Reading mutations in a minibinder against an anti-sigma factor antagonist

The starting design is a 71-residue helical minibinder that rests mainly through its first helix on an anti-sigma factor antagonist from Microbacteriaceae. Every structure and binding effect here is computed, not measured.

Target sequence: MTITTETIEPDITILNVGDRLTASSAQELRAAVRRAVDAGSPRIVVELSEVRVMDSSGLGALVSALKIARQAGGDLRIASPSRQVAMALTLSNLDRLLVGFDCAAAAYRE

Starting design: SNFFTVAGMTEEEVEEEVRWFIDVIIFAYIMGLGDPKEILRENRDKISPELFEKLERKLDELQDEGIEELQ

Co-folded model of the target and the binder:
């Protein structure tokens, strides 16, 4: 298990991804998002501070997870991306879809 | 390994980063999110001259090998 879940007020779910965000963790990420959506908490933050390894399958997993959250009327945002992850989002043109924040607490601050 | 001082990265670490960013750029192309050369050029100011040259050269090699078939 590489993903832990925390629900905070208001309906915000934080998914803490462990060391790796790759093909091996992609299904777990989507399942965690689906569970949060089913529980009525479709505003998702994926916390990336512990991620050391990420590949394009991991990026694809984030995009598919975003789609799940948005189809439920919510959103998916990312927190604490490393320099390499932030650059990867820029070089994939995904930085406008997968909005990044310095920390999870900032992701849905009004 | 830790005797290299440029940007704090070894030559192998630089090559791994190049492979990662190329993989990401190709992923974006396949997803219809942008043209690889245009994405690289638009972000020139965010990339060290050395990294930019390596990425551009690798994209040129992939175009010669058949990435153009994806365009």
């Amino acid at each position: 298990m590489t993903i832990t879940t925390e629900t905070i007020e208001p309906d915000i779910t934080i998914l803490n991804v462990g060391d790796r965000l790759t093909a091996s963790s992609a299904q777990e990420l989507r399942a965690a998002v689906r569970r949060a959506v089913d529980a009525g908490s479709p505003r998702i933050v994926v916390e990336l501070s512990e991620v050391r390894v990420m590949d394009s399958s991991g990026l694809g997993a984030l995009v598919s997870a975003l789609k799940i959250a948005r189809q439920a009327g919510g959103d998916l945002r990312i927190a604490s991306p490393s320099r390499q992850v932030a650059m990867a989002l820029t070089l994939s043109n995904l930085d406008r879809l997968l909005v990044g924040f310095d920390c999870a607490a900032a992701a849905y601050r009004e | 390994s830790n005797f290299f001082t440029v940007a704090g990265m070894t030559e192998e670490e630089v090559e791994e980063e190049v492979r990662w960013f190329i993989d990401v750029i190709i992923f974006a192309y396949i997803m219809g999110l942008g043209d690889p050369k245009e994405i690289l050029r638009e972000n020139r100011d965010k990339i060290s001259p050395e990294l930019f040259e390596k990425l551009e050269r690798k994209l040129d090699e992939l175009q010669d090998e058949g990435i153009e078939e994806l365009q």

Along that helix, binder Trp20, Phe21, Val24, Ile25, Phe27 and Ala28 cover a largely nonpolar surface that includes target Met54, Leu59, Met87, Ala88 and Leu91. Binder Glu17 forms a salt bridge with target Arg83 and a hydrogen bond to Gln84, while binder Asp23 hydrogen-bonds to target Ser56. Binder Leu33, in a loop, and Ile39 and Asn43, in the second helix, meet the target between Thr90 and Leu94.

Each step mutates the baseline, meaning the best design so far, and is compared with it. Mutations always refer to the binder.

1. Q: What happens with Ile25→Tyr/Leu33→Arg? A: Predicted binding is far weaker. In the baseline, Ile25 lies against target Leu91, and Leu33 touches target Leu94 while its backbone hydrogen-bonds to Asn93. The variant cannot be placed reliably. Larger, more polar side chains may fit these spots poorly, but neither mutation can be blamed alone.

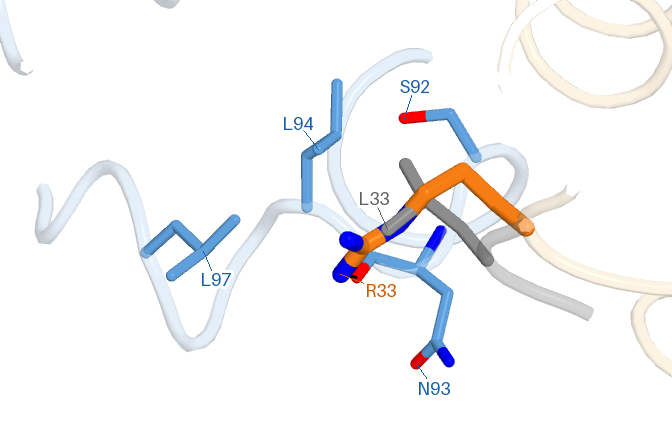
Leu33→Arg near target Ser92, Asn93 and Leu94, with the old side chain gray, the new one orange and the target's residues blue. Throughout, dashed lines are the polar contacts of just the one model drawn; the discussion ignores those that don't recur across predictions.

2. Q: How does Asp23→Ser/Lys46→Phe fare? A: It underperforms badly in silico. Asp23 normally hydrogen-bonds to both the backbone and side chain of target Ser56, whereas Lys46 only grazes target Met87 and Thr90. Serine may be too short to replace aspartate, though no dependable model of the complex emerges to check this.

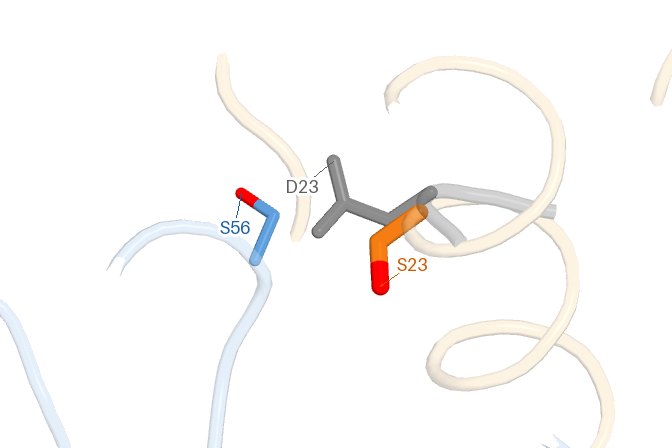
Asp23→Ser beside target Ser56.

3. Q: What does Glu17→Pro do on its own? A: It brings a large predicted loss. The salt bridge to target Arg83 and the hydrogen bond to Gln84 vanish, and proline merely brushes Gln84. The binder shifts, bringing its Phe21 onto target Ala88 and drawing its Ile39 away from target Asn93. Proline also lacks the backbone hydrogen that holds a helix together, so distortion may matter as much as the missing bonds.

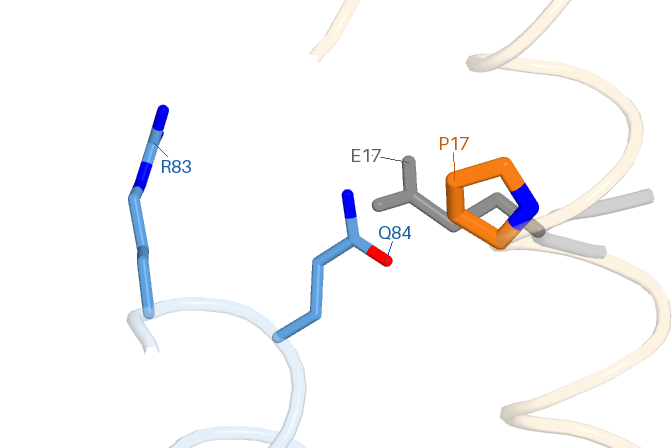
Glu17→Pro next to target Arg83 and Gln84.

4. Q: What follows from Trp20→Glu/Val24→Ile/Phe27→Val? A: The set is predicted to be very harmful. All three original residues touch target Leu59, with Trp20 also covering Met54, Asp55 and Ala88, and Phe27 covering Ser56 and Gly60. The variant finds no convincing position. Removing two rings and putting an acid near target Asp55 are plausible causes, although their effects cannot be separated.

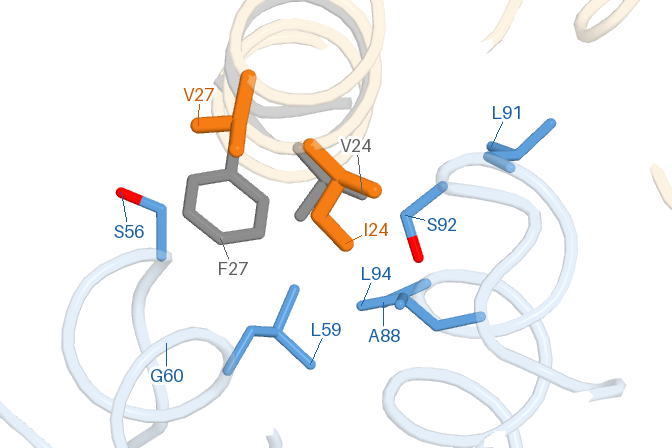
Val24→Ile and Phe27→Val, overlaid on the earlier pose, near target Ser56, Leu59, Ala88 and Leu91.

5. Q: And Phe21→Tyr/Val24→Lys/Leu33→Lys? A: Computed binding is much weaker, and the binder's placement becomes uncertain. In the baseline, Phe21 sits on target Met87 and Leu91, Val24 among target Leu59, Ala88, Leu91 and Ser92, and Leu33 on target Leu94. Each replacement adds polarity to a greasy contact. Burying a charge at position 24 looks especially costly, but that is an inference.

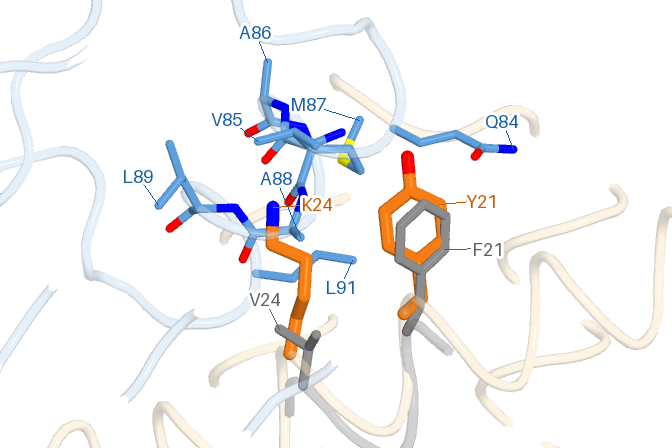
Val24→Lys and Phe21→Tyr, superimposed on the earlier pose, near target Met87, Ala88 and Leu91.

6. Q: Where does Trp20→Arg/Asp23→Glu lead? A: It leads to a steep predicted loss. Trp20 gives up the broad ring that covers target Met54, Leu59 and Ala88, and the acid bonded to target Ser56 grows longer. Flexible, charged side chains may fit here less well, but there is no trustworthy pose to show how.

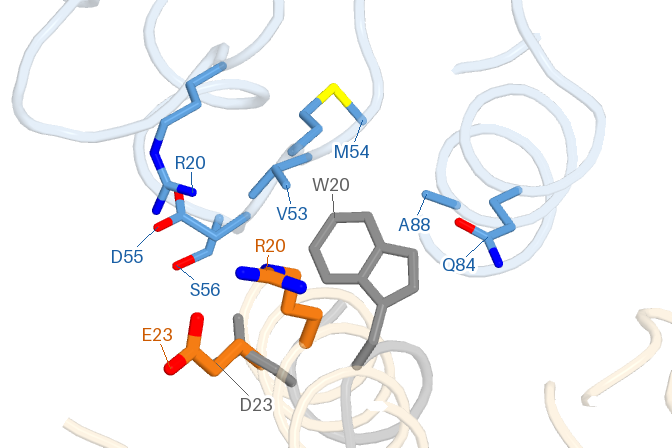
Trp20→Arg and Asp23→Glu near target Met54, Asp55, Ser56 and Ala88.

7. Q: What is the effect of Val24→Phe? A: Predicted binding is stronger. The ring keeps valine's contacts with target Leu59 and Ala88, leaves Leu91 and Ser92, and reaches Met54, Asp55 and Ser56. Binder Trp20 stops packing on target Met54 and Asp55, instead hydrogen-bonding to the Met54 backbone and resting on Gln84. Fuller packing at position 24 apparently outweighs the loss of binder Glu17's salt bridge. Phe24 joins the baseline.

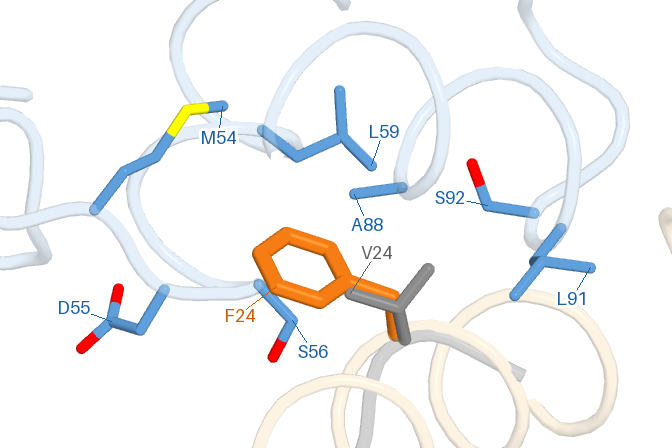
Val24→Phe among target Met54, Asp55, Ser56, Leu59 and Ala88.

8. Q: How does Trp20→Phe/Asp23→Gln compare? A: The pair outperforms the baseline in silico. Phe20 stays on target Gln84, losing tryptophan's Ala88 contact and its bond to Met54. Gln23 keeps the hydrogen bond to the target Ser56 backbone and now lies against Asp55. A neutral amide may suit that acidic neighbor, and a smaller ring may sit more easily beside binder Phe24. The credit is shared, and both mutations carry forward.

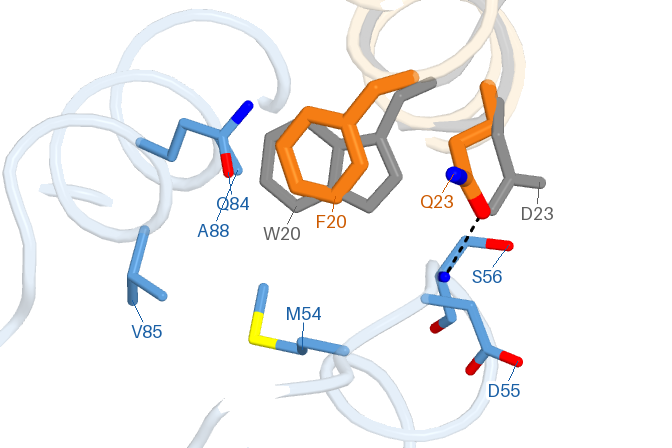
Trp20→Phe and Asp23→Gln near target Met54, Asp55, Ser56 and Gln84.

9. Q: What comes of Ala28→Glu/Ile47→Val? A: Modelled binding is far weaker, and the binder adopts a different pose. Ala28 fits against target Ser92, but Glu28 ends up hydrogen-bonded to target Ser56 and close to the like charge of Asp55. Val47 loses isoleucine's contact with target Met87. Glutamate may be too large for alanine's place, and new hydrogen bonds need not mean a better interface.

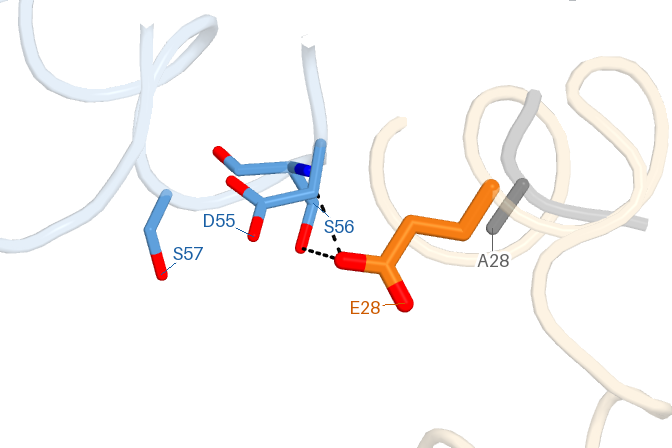
Ala28→Glu near target Asp55, Ser56 and Ser57, with the old binder overlaid on the new pose.

10. Q: What about Phe20→Leu/Phe21→Arg/Ile39→Ala? A: Together they are predicted to be severely harmful. In the baseline both rings touch target Gln84, Phe21 also spans Met87, Ala88 and Leu91, and Ile39 meets target Leu91 and Asn93. No reliable complex is obtained. Shrinking two side chains and charging another probably removes too much nonpolar packing.

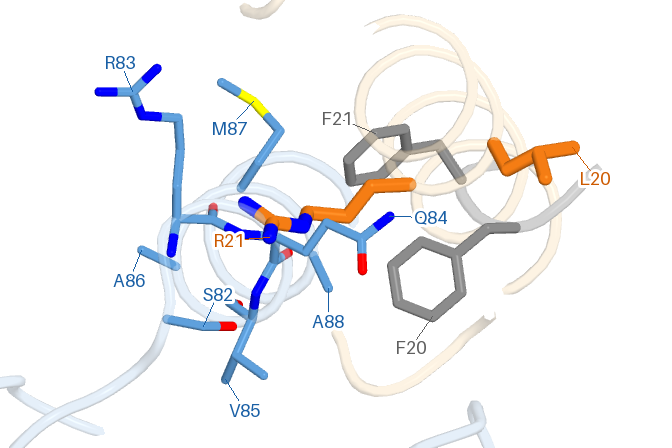
Phe21→Arg and Phe20→Leu, laid onto the earlier pose, near target Arg83, Gln84, Met87 and Ala88.

11. Q: What happens with Asn2→Pro/Phe3→Pro/Phe4→Tyr? A: The result is a predicted gain. This terminal loop previously has no lasting contact with the target. Now Tyr4 lies on target Arg83, Gln84 and Met87, the Pro2 backbone hydrogen-bonds to Arg83, and Pro3 skims it. Binder Glu17 bonds to target Gln84 again, and binder Phe20 picks up target Ala88. The prolines may stiffen the loop in a useful shape, though none of the mutations is tested alone. All three enter the baseline.

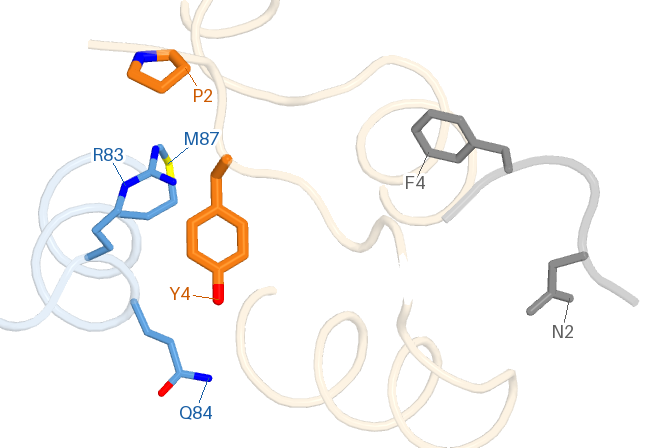
Phe4→Tyr and Asn2→Pro by target Arg83, Gln84 and Met87, with the old binder overlaid on the new pose.

12. Q: How does Phe21→Tyr/Ala28→Ser turn out? A: It underperforms by a wide margin in silico. Tyr21 keeps phenylalanine's target partners, and Ser28 even adds a hydrogen bond to the target Ser92 backbone. However, binder Pro2 loses its bond to target Arg83, and binder Tyr4 leaves target Arg83 and Gln84. One of the added hydroxyls may unsettle the terminal loop, but the local contacts do not explain how.

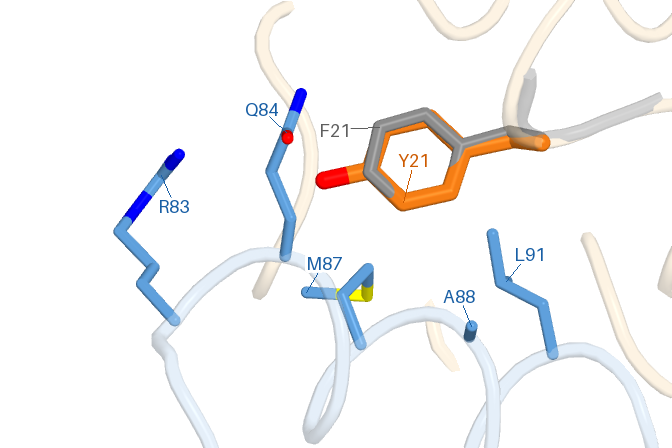
Phe21→Tyr near target Gln84, Met87, Ala88 and Leu91.

13. Q: What does Phe27→Tyr/Ile47→Leu/Glu53→Asp do? A: It is predicted to be harmless, with no clear gain. Tyr27 covers target Ser56, Leu59, Gly60 and Leu94 just as phenylalanine does, suggesting that the ring is what counts. Leu47 rests on target Met87, which Ile47 only grazes, and position 53 stays out of the interface. The baseline stands.

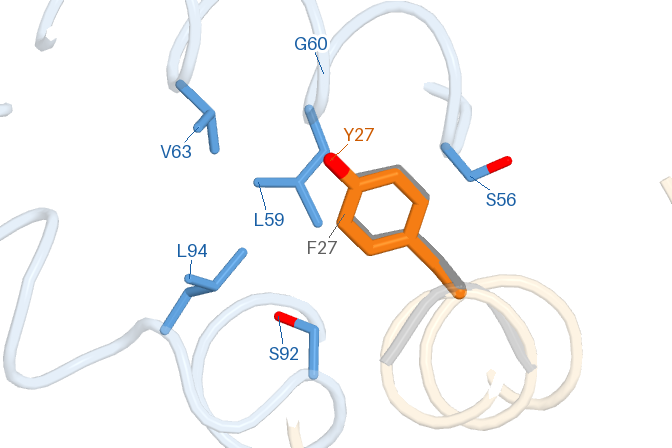
Phe27→Tyr against target Ser56, Leu59, Gly60 and Leu94.

14. Q: And Glu42→Lys/Asp45→His? A: Predicted binding is about the same. Neither original residue holds a target contact, nor does His45, but Lys42 gains a hydrogen bond to target Asn93. Such a peripheral bond probably competes with water and adds little. Neither mutation is kept.

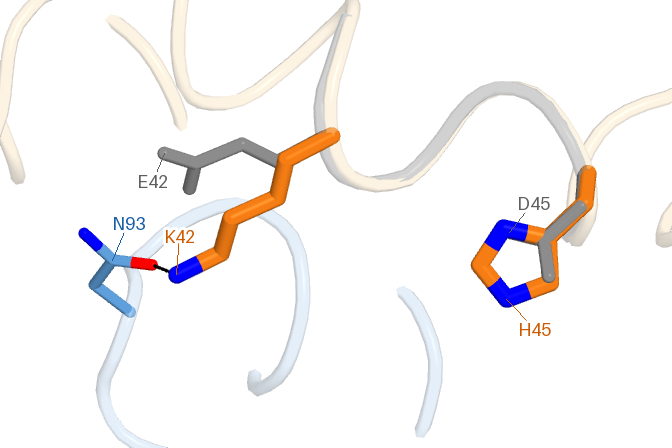
Glu42→Lys and Asp45→His, with target Asn93.

15. Q: What follows from Arg19→Asp? A: The computed outcome is essentially unchanged. Although this position is in the binder's first helix, neither side chain engages the target, which likely explains why reversing the charge is tolerated. The baseline retains Arg19.

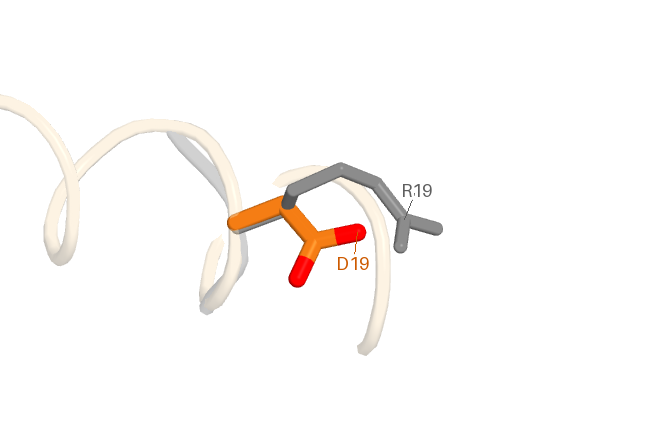
Arg19→Asp, with no target residue close enough to be drawn.

16. Q: How does Pro3→Ala/Phe24→Leu/Leu33→Arg fare? A: The predicted loss is large. Leu24 keeps target Asp55, Ser56 and Leu59 but misses Met54 and Ala88, and Ala3 no longer skims target Arg83. Arg33 preserves leucine's contacts and adds a bond to the target Asn93 backbone. Binder Phe20 gains target Met54, and binder Lys46 and Ile47 settle on target Met87, yet binder Phe21 loses target Gln84 and binder Phe27 loses target Leu94. Thinner packing at position 24 would fit step 7, though the other mutations may contribute. The baseline stays.

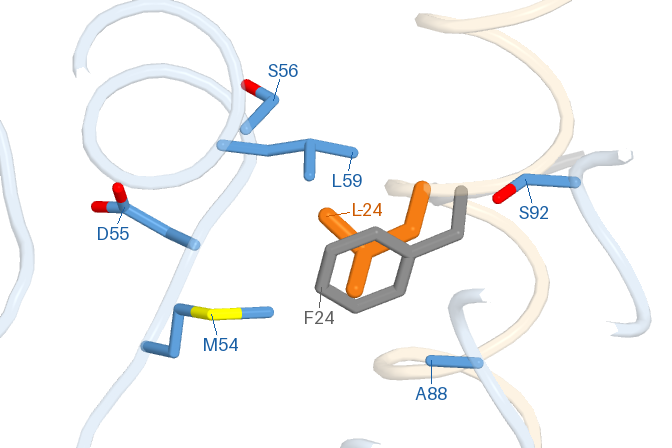
Phe24→Leu among target Met54, Asp55, Ser56, Leu59 and Ala88.

The best design is the one from step 11, carrying Asn2→Pro/Phe3→Pro/Phe4→Tyr/Trp20→Phe/Asp23→Gln/Val24→Phe. Its predicted binding is far stronger than the starting design's, and its interface is modelled with confidence.

Final design: SPPYTVAGMTEEEVEEEVRFFIQFIIFAYIMGLGDPKEILRENRDKISPELFEKLERKLDELQDEGIEELQ

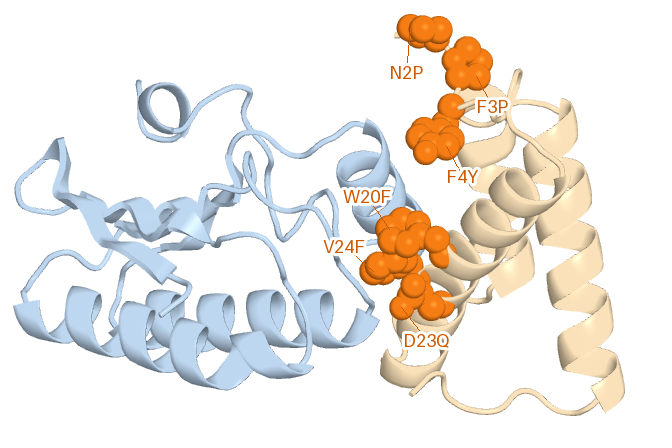
The whole final complex, with the target pale blue, the binder pale orange and side chains that differ from the start as orange spheres.

The predictions favor an aromatic face on the binder's first helix. Binder Phe24, the only mutation shown to help by itself in silico, reaches target Met54, Leu59 and Ala88. Around it, binder Phe20 covers target Gln84, Phe21 covers Met87 and Leu91, and either phenylalanine or tyrosine at position 27 covers Leu59 and Gly60. Binder Ile25, Leu33 and Ile39 complete the nonpolar packing on target Leu91 and Leu94, with a small Ala28 against target Ser92.

At the edges, the favored design has a neutral Gln23 bonded to the target Ser56 backbone, Glu17 bonded to target Gln84, and a Pro2, Pro3, Tyr4 loop alongside target Arg83. The predictions argue against proline at binder position 17 and, with less certainty because the mutations come in groups, against smaller or charged residues in the aromatic face and polar additions at positions 21 and 28. An extra hydrogen bond offers no assurance of a predicted gain, particularly when packing is lost elsewhere.